A binder for this thioredoxin domain-containing protein from Thioalkalivibrio faces a mixed surface of loops and helices, where nonpolar side chains lie among charged and polar groups. It must cover the former while replacing the hydrogen bonds that the latter make with water.

Target: MDKFMMIRNPILAAFGLAAAMLFAGPAQAELERVTDLQALKDNGERKPTVVMFTAENCPYCELAKEAHLGPMSRDEAHSDVNILMVEMNGEEVRDFDGDTMRGSELGNRYGARVTPTLVAFDAEGNPVGRPLVGIPNEELYRSQVRMRINAAREGS

Starting 67-residue minibinder: DFTFDDFKFHRGSFEEDMDPESAARMYAELNGFEEYDDDEDNKLIIKMDDGSKLILNKKTNSFKYKQ

All structures and binding effects here are computed and await experimental confirmation. Each round changes the binder's parent sequence, the best design up to that point.

## Round 1

Computed against the starting sequence, p.His10Arg with p.Arg11Val is positive for binding. The start has no reliable placement, whereas loop residue Arg10 now lies against target Tyr60 and Ile135 and forms a main-chain hydrogen bond with Ile135. Val11 meets target Val114 and Gly134, a nonpolar patch that plausibly suits it better than a charged side chain. Both changes are carried forward.

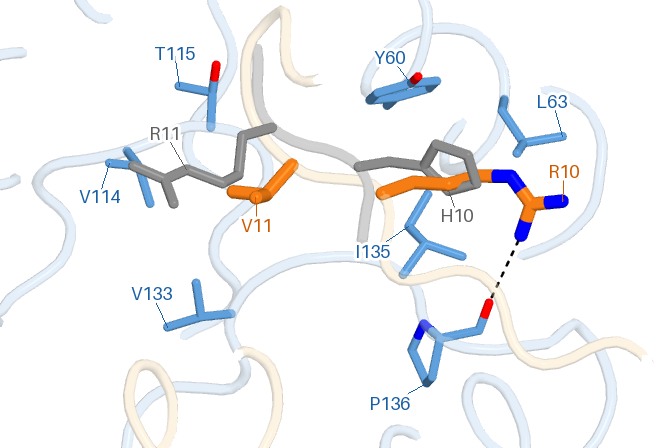
Changes p.His10Arg and p.Arg11Val near target Tyr60, Val114 and Ile135, with old side chains gray, new ones orange and target residues blue. These views use one predicted model apiece and draw its polar contacts as dashes; some don't hold up in repeat predictions, and the text doesn't count them.

## Round 2

The predicted binding outlook for p.Phe4Leu, p.Phe7Leu and p.Arg10Ala is strongly negative. The variant cannot be placed reliably. In the parent, strand residue Phe4 contacts target Asn137, Phe7 contacts target Pro136, and Arg10 spans target Tyr60 and Ile135. Shrinking all three probably buries too little surface. The parent stays.

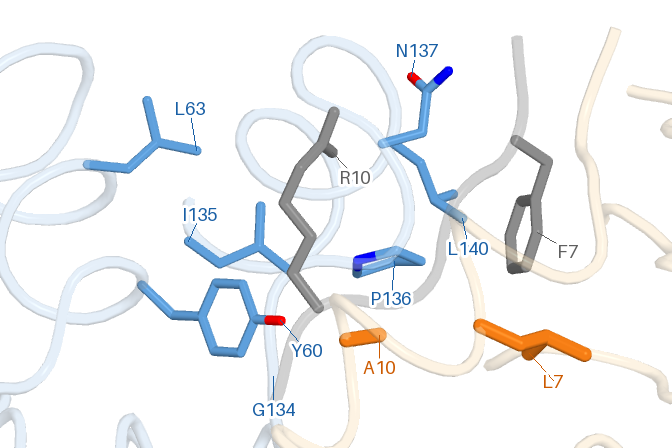
Changes p.Arg10Ala and p.Phe7Leu near target Tyr60, Ile135 and Pro136.

## Round 3

Between the parent and the p.Phe7Leu, p.Glu16Asp, p.Gly32Pro variant, the better predicted binder is the parent, by far. No dependable complex emerges. These loop residues previously engage target Pro136, Tyr60 and Arg130, respectively. Proline restricts the main chain, which might disturb Gly32's backbone hydrogen bond to Arg130.

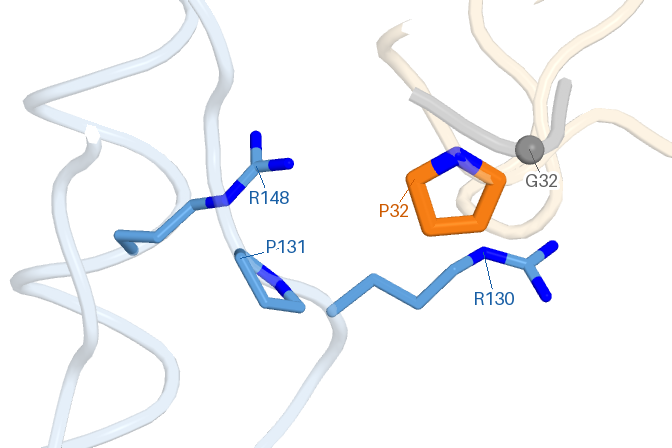
Change p.Gly32Pro near target Arg130 and Pro131, with the variant laid onto the parent's pose.

## Round 4

Computed against the parent, p.Gly12Gln, p.Ser13Gly and p.Glu29Lys together favor binding. Gln12 keeps glycine's main-chain bond with target Thr115, while its side chain touches target Cys58 and hydrogen-bonds to the target Asn57 backbone. Arg10 also reaches target Leu63 and adds a bond to the Ile135 backbone. Positions 13 and 29 make no lasting contact, so Gln12 is the likeliest contributor. All three are kept.

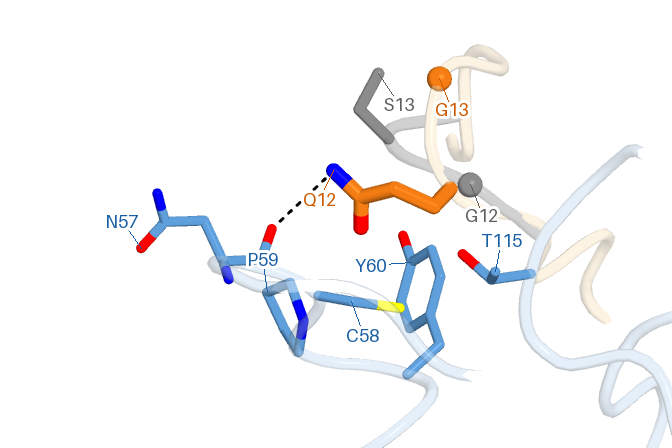
Changes p.Gly12Gln and p.Ser13Gly near target Asn57, Cys58 and Thr115.

## Round 5

For p.Phe33Tyr, p.Tyr65Phe and p.Gln67Lys, the modelled binding outlook is strongly negative. Strand residue 65, lacking its hydroxyl, loses a hydrogen bond to target Ser143 and moves from Leu140 to Pro136 and Asn137. Lys67 trades target Met147 for a salt bridge with Glu139, and position 33 loses its faint contacts. The new ion pair apparently cannot offset this rearrangement. The parent is retained.

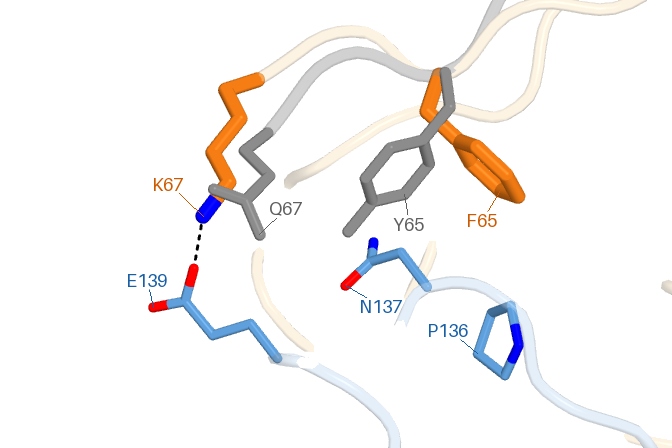
Changes p.Tyr65Phe and p.Gln67Lys near target Pro136, Asn137 and Glu139, with the old binder laid onto the new pose.

## Round 6

Of the parent and the p.Phe4Tyr, p.Arg10Asn, p.Asp49Gln variant, the parent is expected to bind far better. The variant's placement is uncertain. Asparagine lacks Arg10's reach across target Tyr60, Leu63 and Ile135, and neutral glutamine cannot reproduce loop residue Asp49's salt bridge with target Arg130. Tyr4 adds a hydroxyl to a ring that previously met target Asn137. Any of these could matter.

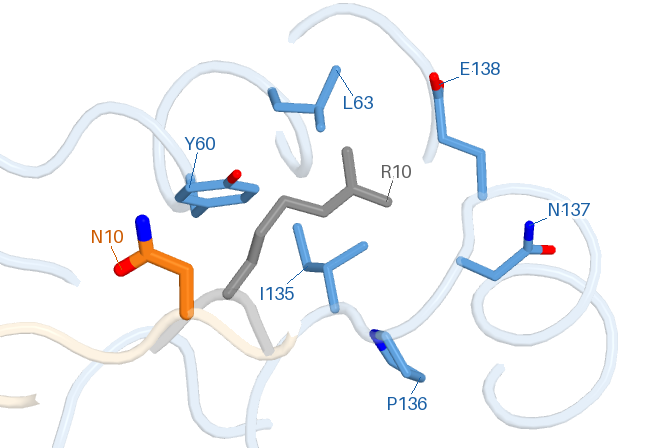
Change p.Arg10Asn near target Tyr60, Leu63 and Ile135.

## Round 7

Computed against the parent, the reversions p.Arg10His, p.Gln12Gly and p.Lys29Glu are strongly negative for binding. His10 hydrogen-bonds to target Tyr60 but loses Leu63 and Ile135. Gly12 retains only the bond with target Thr115, and position 29 remains unengaged. The loop probably loses too much of its hold, despite new contacts from binder Phe9. The parent stays.

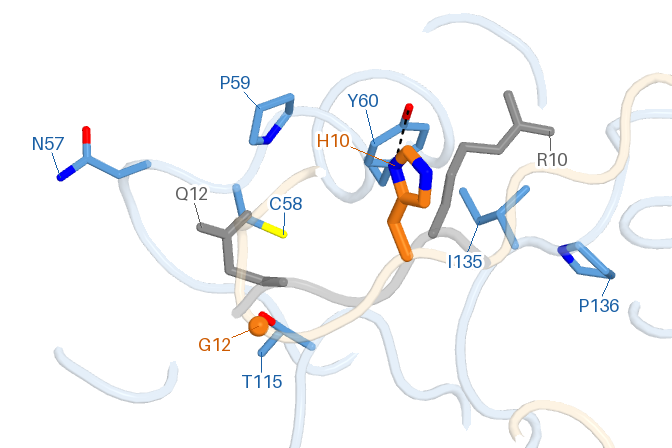
Changes p.Arg10His and p.Gln12Gly near target Asn57, Tyr60 and Ile135.

## Round 8

The predicted outlook for p.Glu16Lys, p.Leu30Tyr and p.Asn31Ile is much poorer binding. No reliable complex forms. In the parent, Glu16 hydrogen-bonds to target Tyr60, while helix residues Leu30 and Asn31 rest against target Val133. Isoleucine cannot replace Asn31's side-chain bond to the Val133 backbone, and tyrosine may crowd this spot. None is kept.

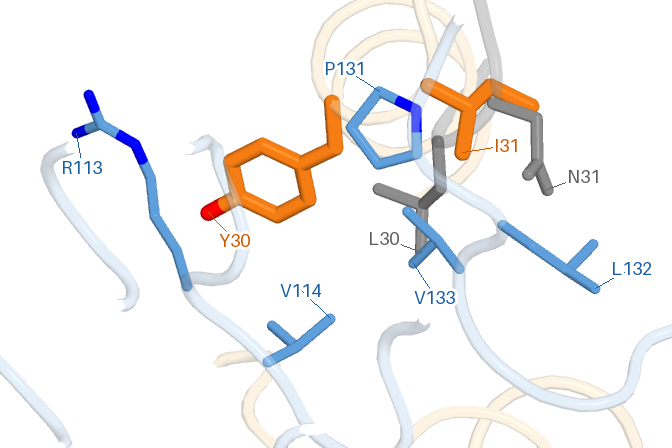
Changes p.Asn31Ile and p.Leu30Tyr near target Leu132 and Val133.

## Round 9

Between the parent and the p.Asp6Asn, p.Phe7Val, p.Glu16Leu variant, the parent is much the better predicted binder. Asn6 loses aspartate's hydrogen bond to target Asn137, although Val7 still meets target Pro136. Leu16 leaves target Tyr60, which binder Glu15 takes over. Arg10 and Gln12 each lose a bond to the target backbone, suggesting a loosened loop.

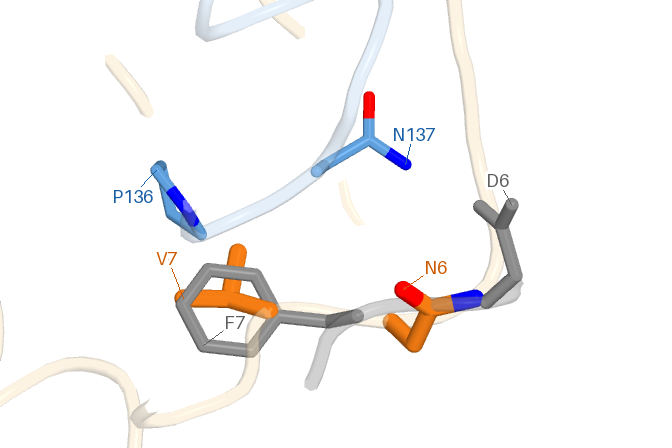
Changes p.Asp6Asn and p.Phe7Val near target Pro136 and Asn137.

## Round 10

Computed against the parent, the strand changes p.Asp5Lys, p.Tyr36Glu and p.Met48Leu are positive for binding. Positions 5 and 36 stay off the interface, and Leu48 only grazes target Leu140 and Gln144, which methionine contacted more fully. Binder Phe7 gains Leu140, and the main chains of Asp6 and Lys8 bond to target Asn137, while three earlier hydrogen bonds disappear. Any benefit seems indirect, since the changed residues' contacts do not explain it. This variant becomes the parent.

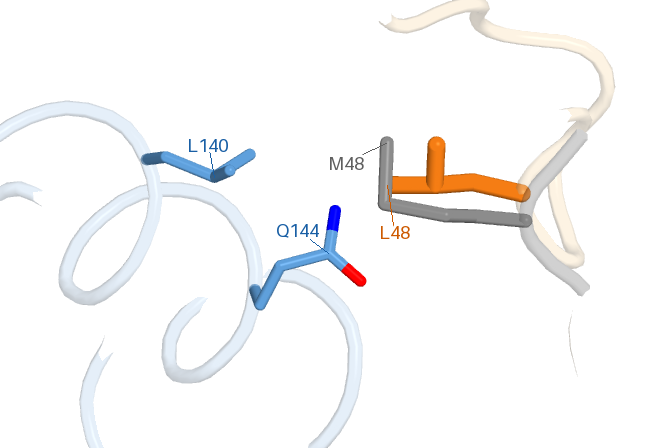
Change p.Met48Leu near target Leu140 and Gln144.

## Round 11

For p.Lys8Pro, p.Phe9Asn and p.Leu30Phe, the expected binding outlook is strongly negative. Proline has no amide hydrogen to donate, and position 8 loses its main-chain bonds to target Asn137. Asn9 only skims the target loop where phenylalanine covered Val133 and Gly134. Phe30 preserves contact with Val133, so the two loop changes are the likelier causes. The parent stays.

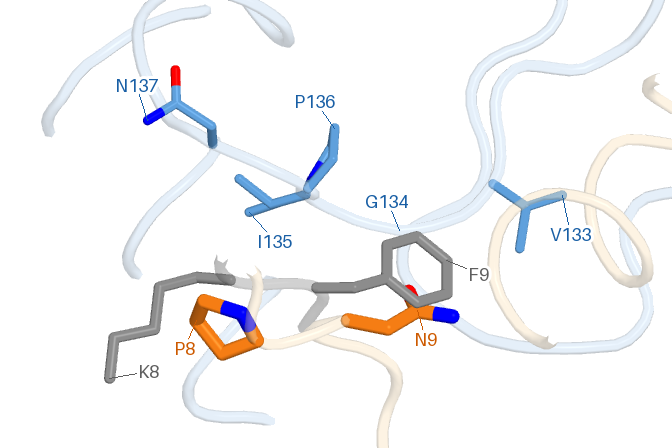
Changes p.Phe9Asn and p.Lys8Pro near target Val133, Gly134 and Asn137.

## Round 12

Of the parent and the p.Arg10Met, p.Ser52Asn, p.Tyr65Val variant, the parent is predicted to bind far better. Met10 keeps target Tyr60 and the Ile135 main-chain bond, even adding nonpolar contact with Leu63 and Ile135. Strand position 52 remains marginal. Val65 holds target Leu140 but cannot hydrogen-bond to Ser143, and binder residues 6 and 8 lose their bonds to target Asn137. These polar losses may outweigh the added packing.

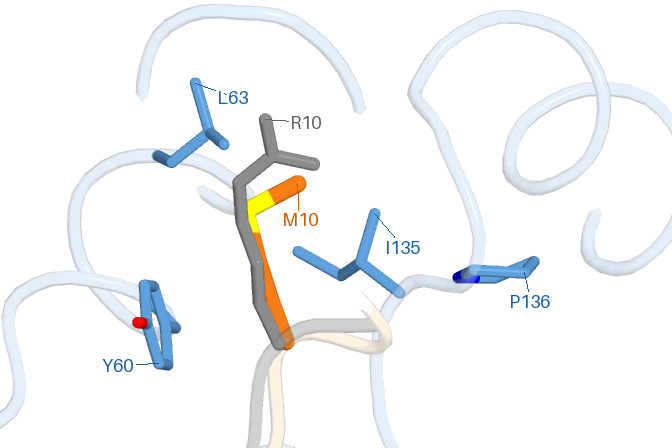
Change p.Arg10Met near target Tyr60, Leu63 and Ile135.

## Round 13

Computed against the parent, p.Arg10Phe with p.Gly32Asp is strongly negative for binding. Phe10 keeps target Tyr60 but loses the main-chain bond with Ile135, and binder residues 6 and 8 lose bonds to target Asn137. Asp32 gains a salt bridge with target Arg130, which seemingly cannot compensate for the weakened backbone pairing. Neither change is kept.

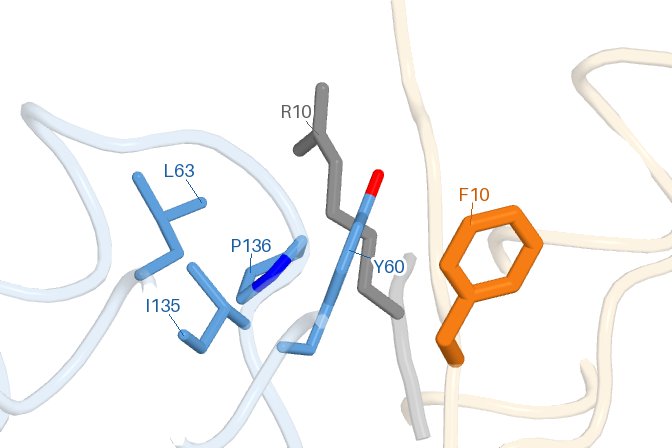
Change p.Arg10Phe near target Tyr60 and Ile135.

## Round 14

The modelled outlook for p.Gln12Val, p.Asp50Leu and p.Gln67Thr is much weaker binding. Val12 adds target Tyr60 but cannot bond to the Asn57 backbone. Leu50 extends from target Met147 to Ser143, which Thr67 no longer reaches. The binder shifts, and its residues 2, 4 and 6 lose contacts with target Glu139 and Asn137, perhaps outweighing the new packing. The parent is retained.

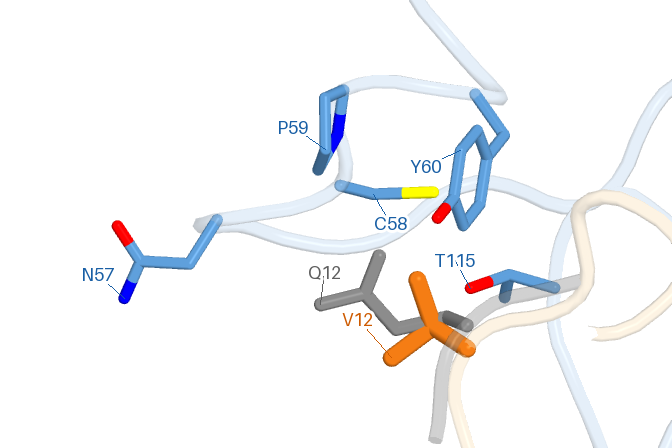
Change p.Gln12Val near target Asn57, Cys58 and Tyr60.

## Round 15

Between the parent and the p.Phe2Val, p.Asp6Gly, p.Phe9Tyr variant, the better predicted binder is the variant. Tyr9 adds a hydrogen bond to the target Val133 backbone and extends the ring's contacts to Ile135 and Pro136, while Arg10 gains bonds to the backbone of both. Val2 keeps target Glu139 but releases Leu140, and Gly6 preserves the main-chain bond to target Asn137. Tyrosine's hydroxyl plausibly helps seat the loop, though its effect is not isolated. All three are kept.

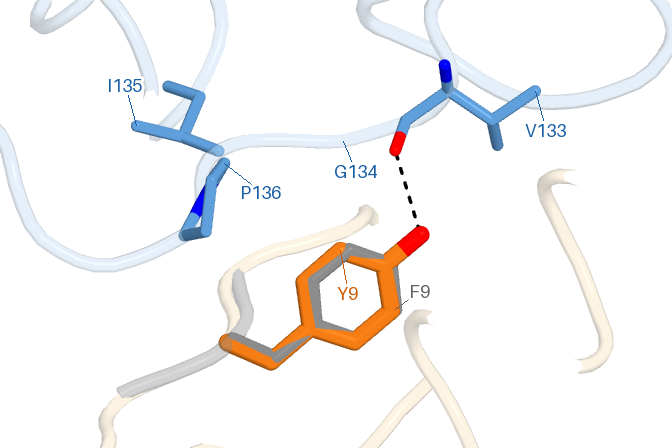
Change p.Phe9Tyr near target Val133, Gly134, Ile135 and Pro136.

## Round 16

Computed against the parent, p.Val2His, p.Arg10Val and p.Asn31Tyr are strongly negative for binding. The variant has no dependable placement. Valine cannot supply Arg10's side-chain bonds to the target Ile135 and Pro136 backbone, and tyrosine probably cannot mimic Asn31's bond to target Val133. His2 replaces a contact with target Glu139, to unknown effect. The parent stays.

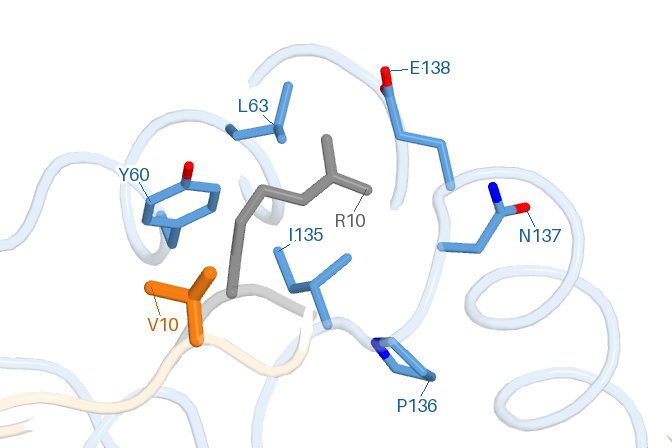
Change p.Arg10Val near target Tyr60, Ile135 and Pro136.

## What the target favors

The best design comes from round 15 and includes the changes from rounds 1, 4 and 10. It has a confidently modelled interface and is predicted to bind far better than the start.

Final sequence: DVTFKGFKYRVQGFEEDMDPESAARMYAKLNGFEEEDDDEDNKLIIKLDDGSKLILNKKTNSFKYKQ

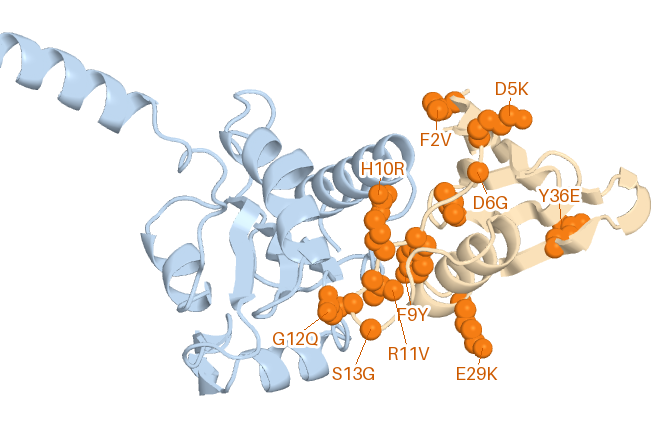
The whole final complex, with the target pale blue, the binder pale orange and side chains that differ from the start as orange spheres.

Because changes always come in groups, individual preferences are inferences. The predictions favor a binder loop, residues 6 to 12, that pairs its main chain with target Asn137, Ile135 and Thr115. Within it, they favor aromatic Phe7 against target Pro136 and Leu140, and hydroxyl-bearing Tyr9 along target Val133 to Pro136. Arg10 offers both length for target Tyr60 and Leu63 and donors for backbone carbonyls. Small, nonpolar Val11 suits target Val114, and polar Gln12 reaches target Cys58.

Around this loop, the predictions favor binder Leu30 and the Asn31 amide at target Val133, acidic Asp49 opposite target Arg130, and Tyr65 at target Leu140 and Ser143. They disfavor combinations that shrink binder Phe7, replace Arg10 or Asn31, remove the Tyr65 hydroxyl, or put proline at positions 8 or 32. Above all, they disfavor gaining a salt bridge or nonpolar contact at the cost of the hydrogen bonds along the target loop.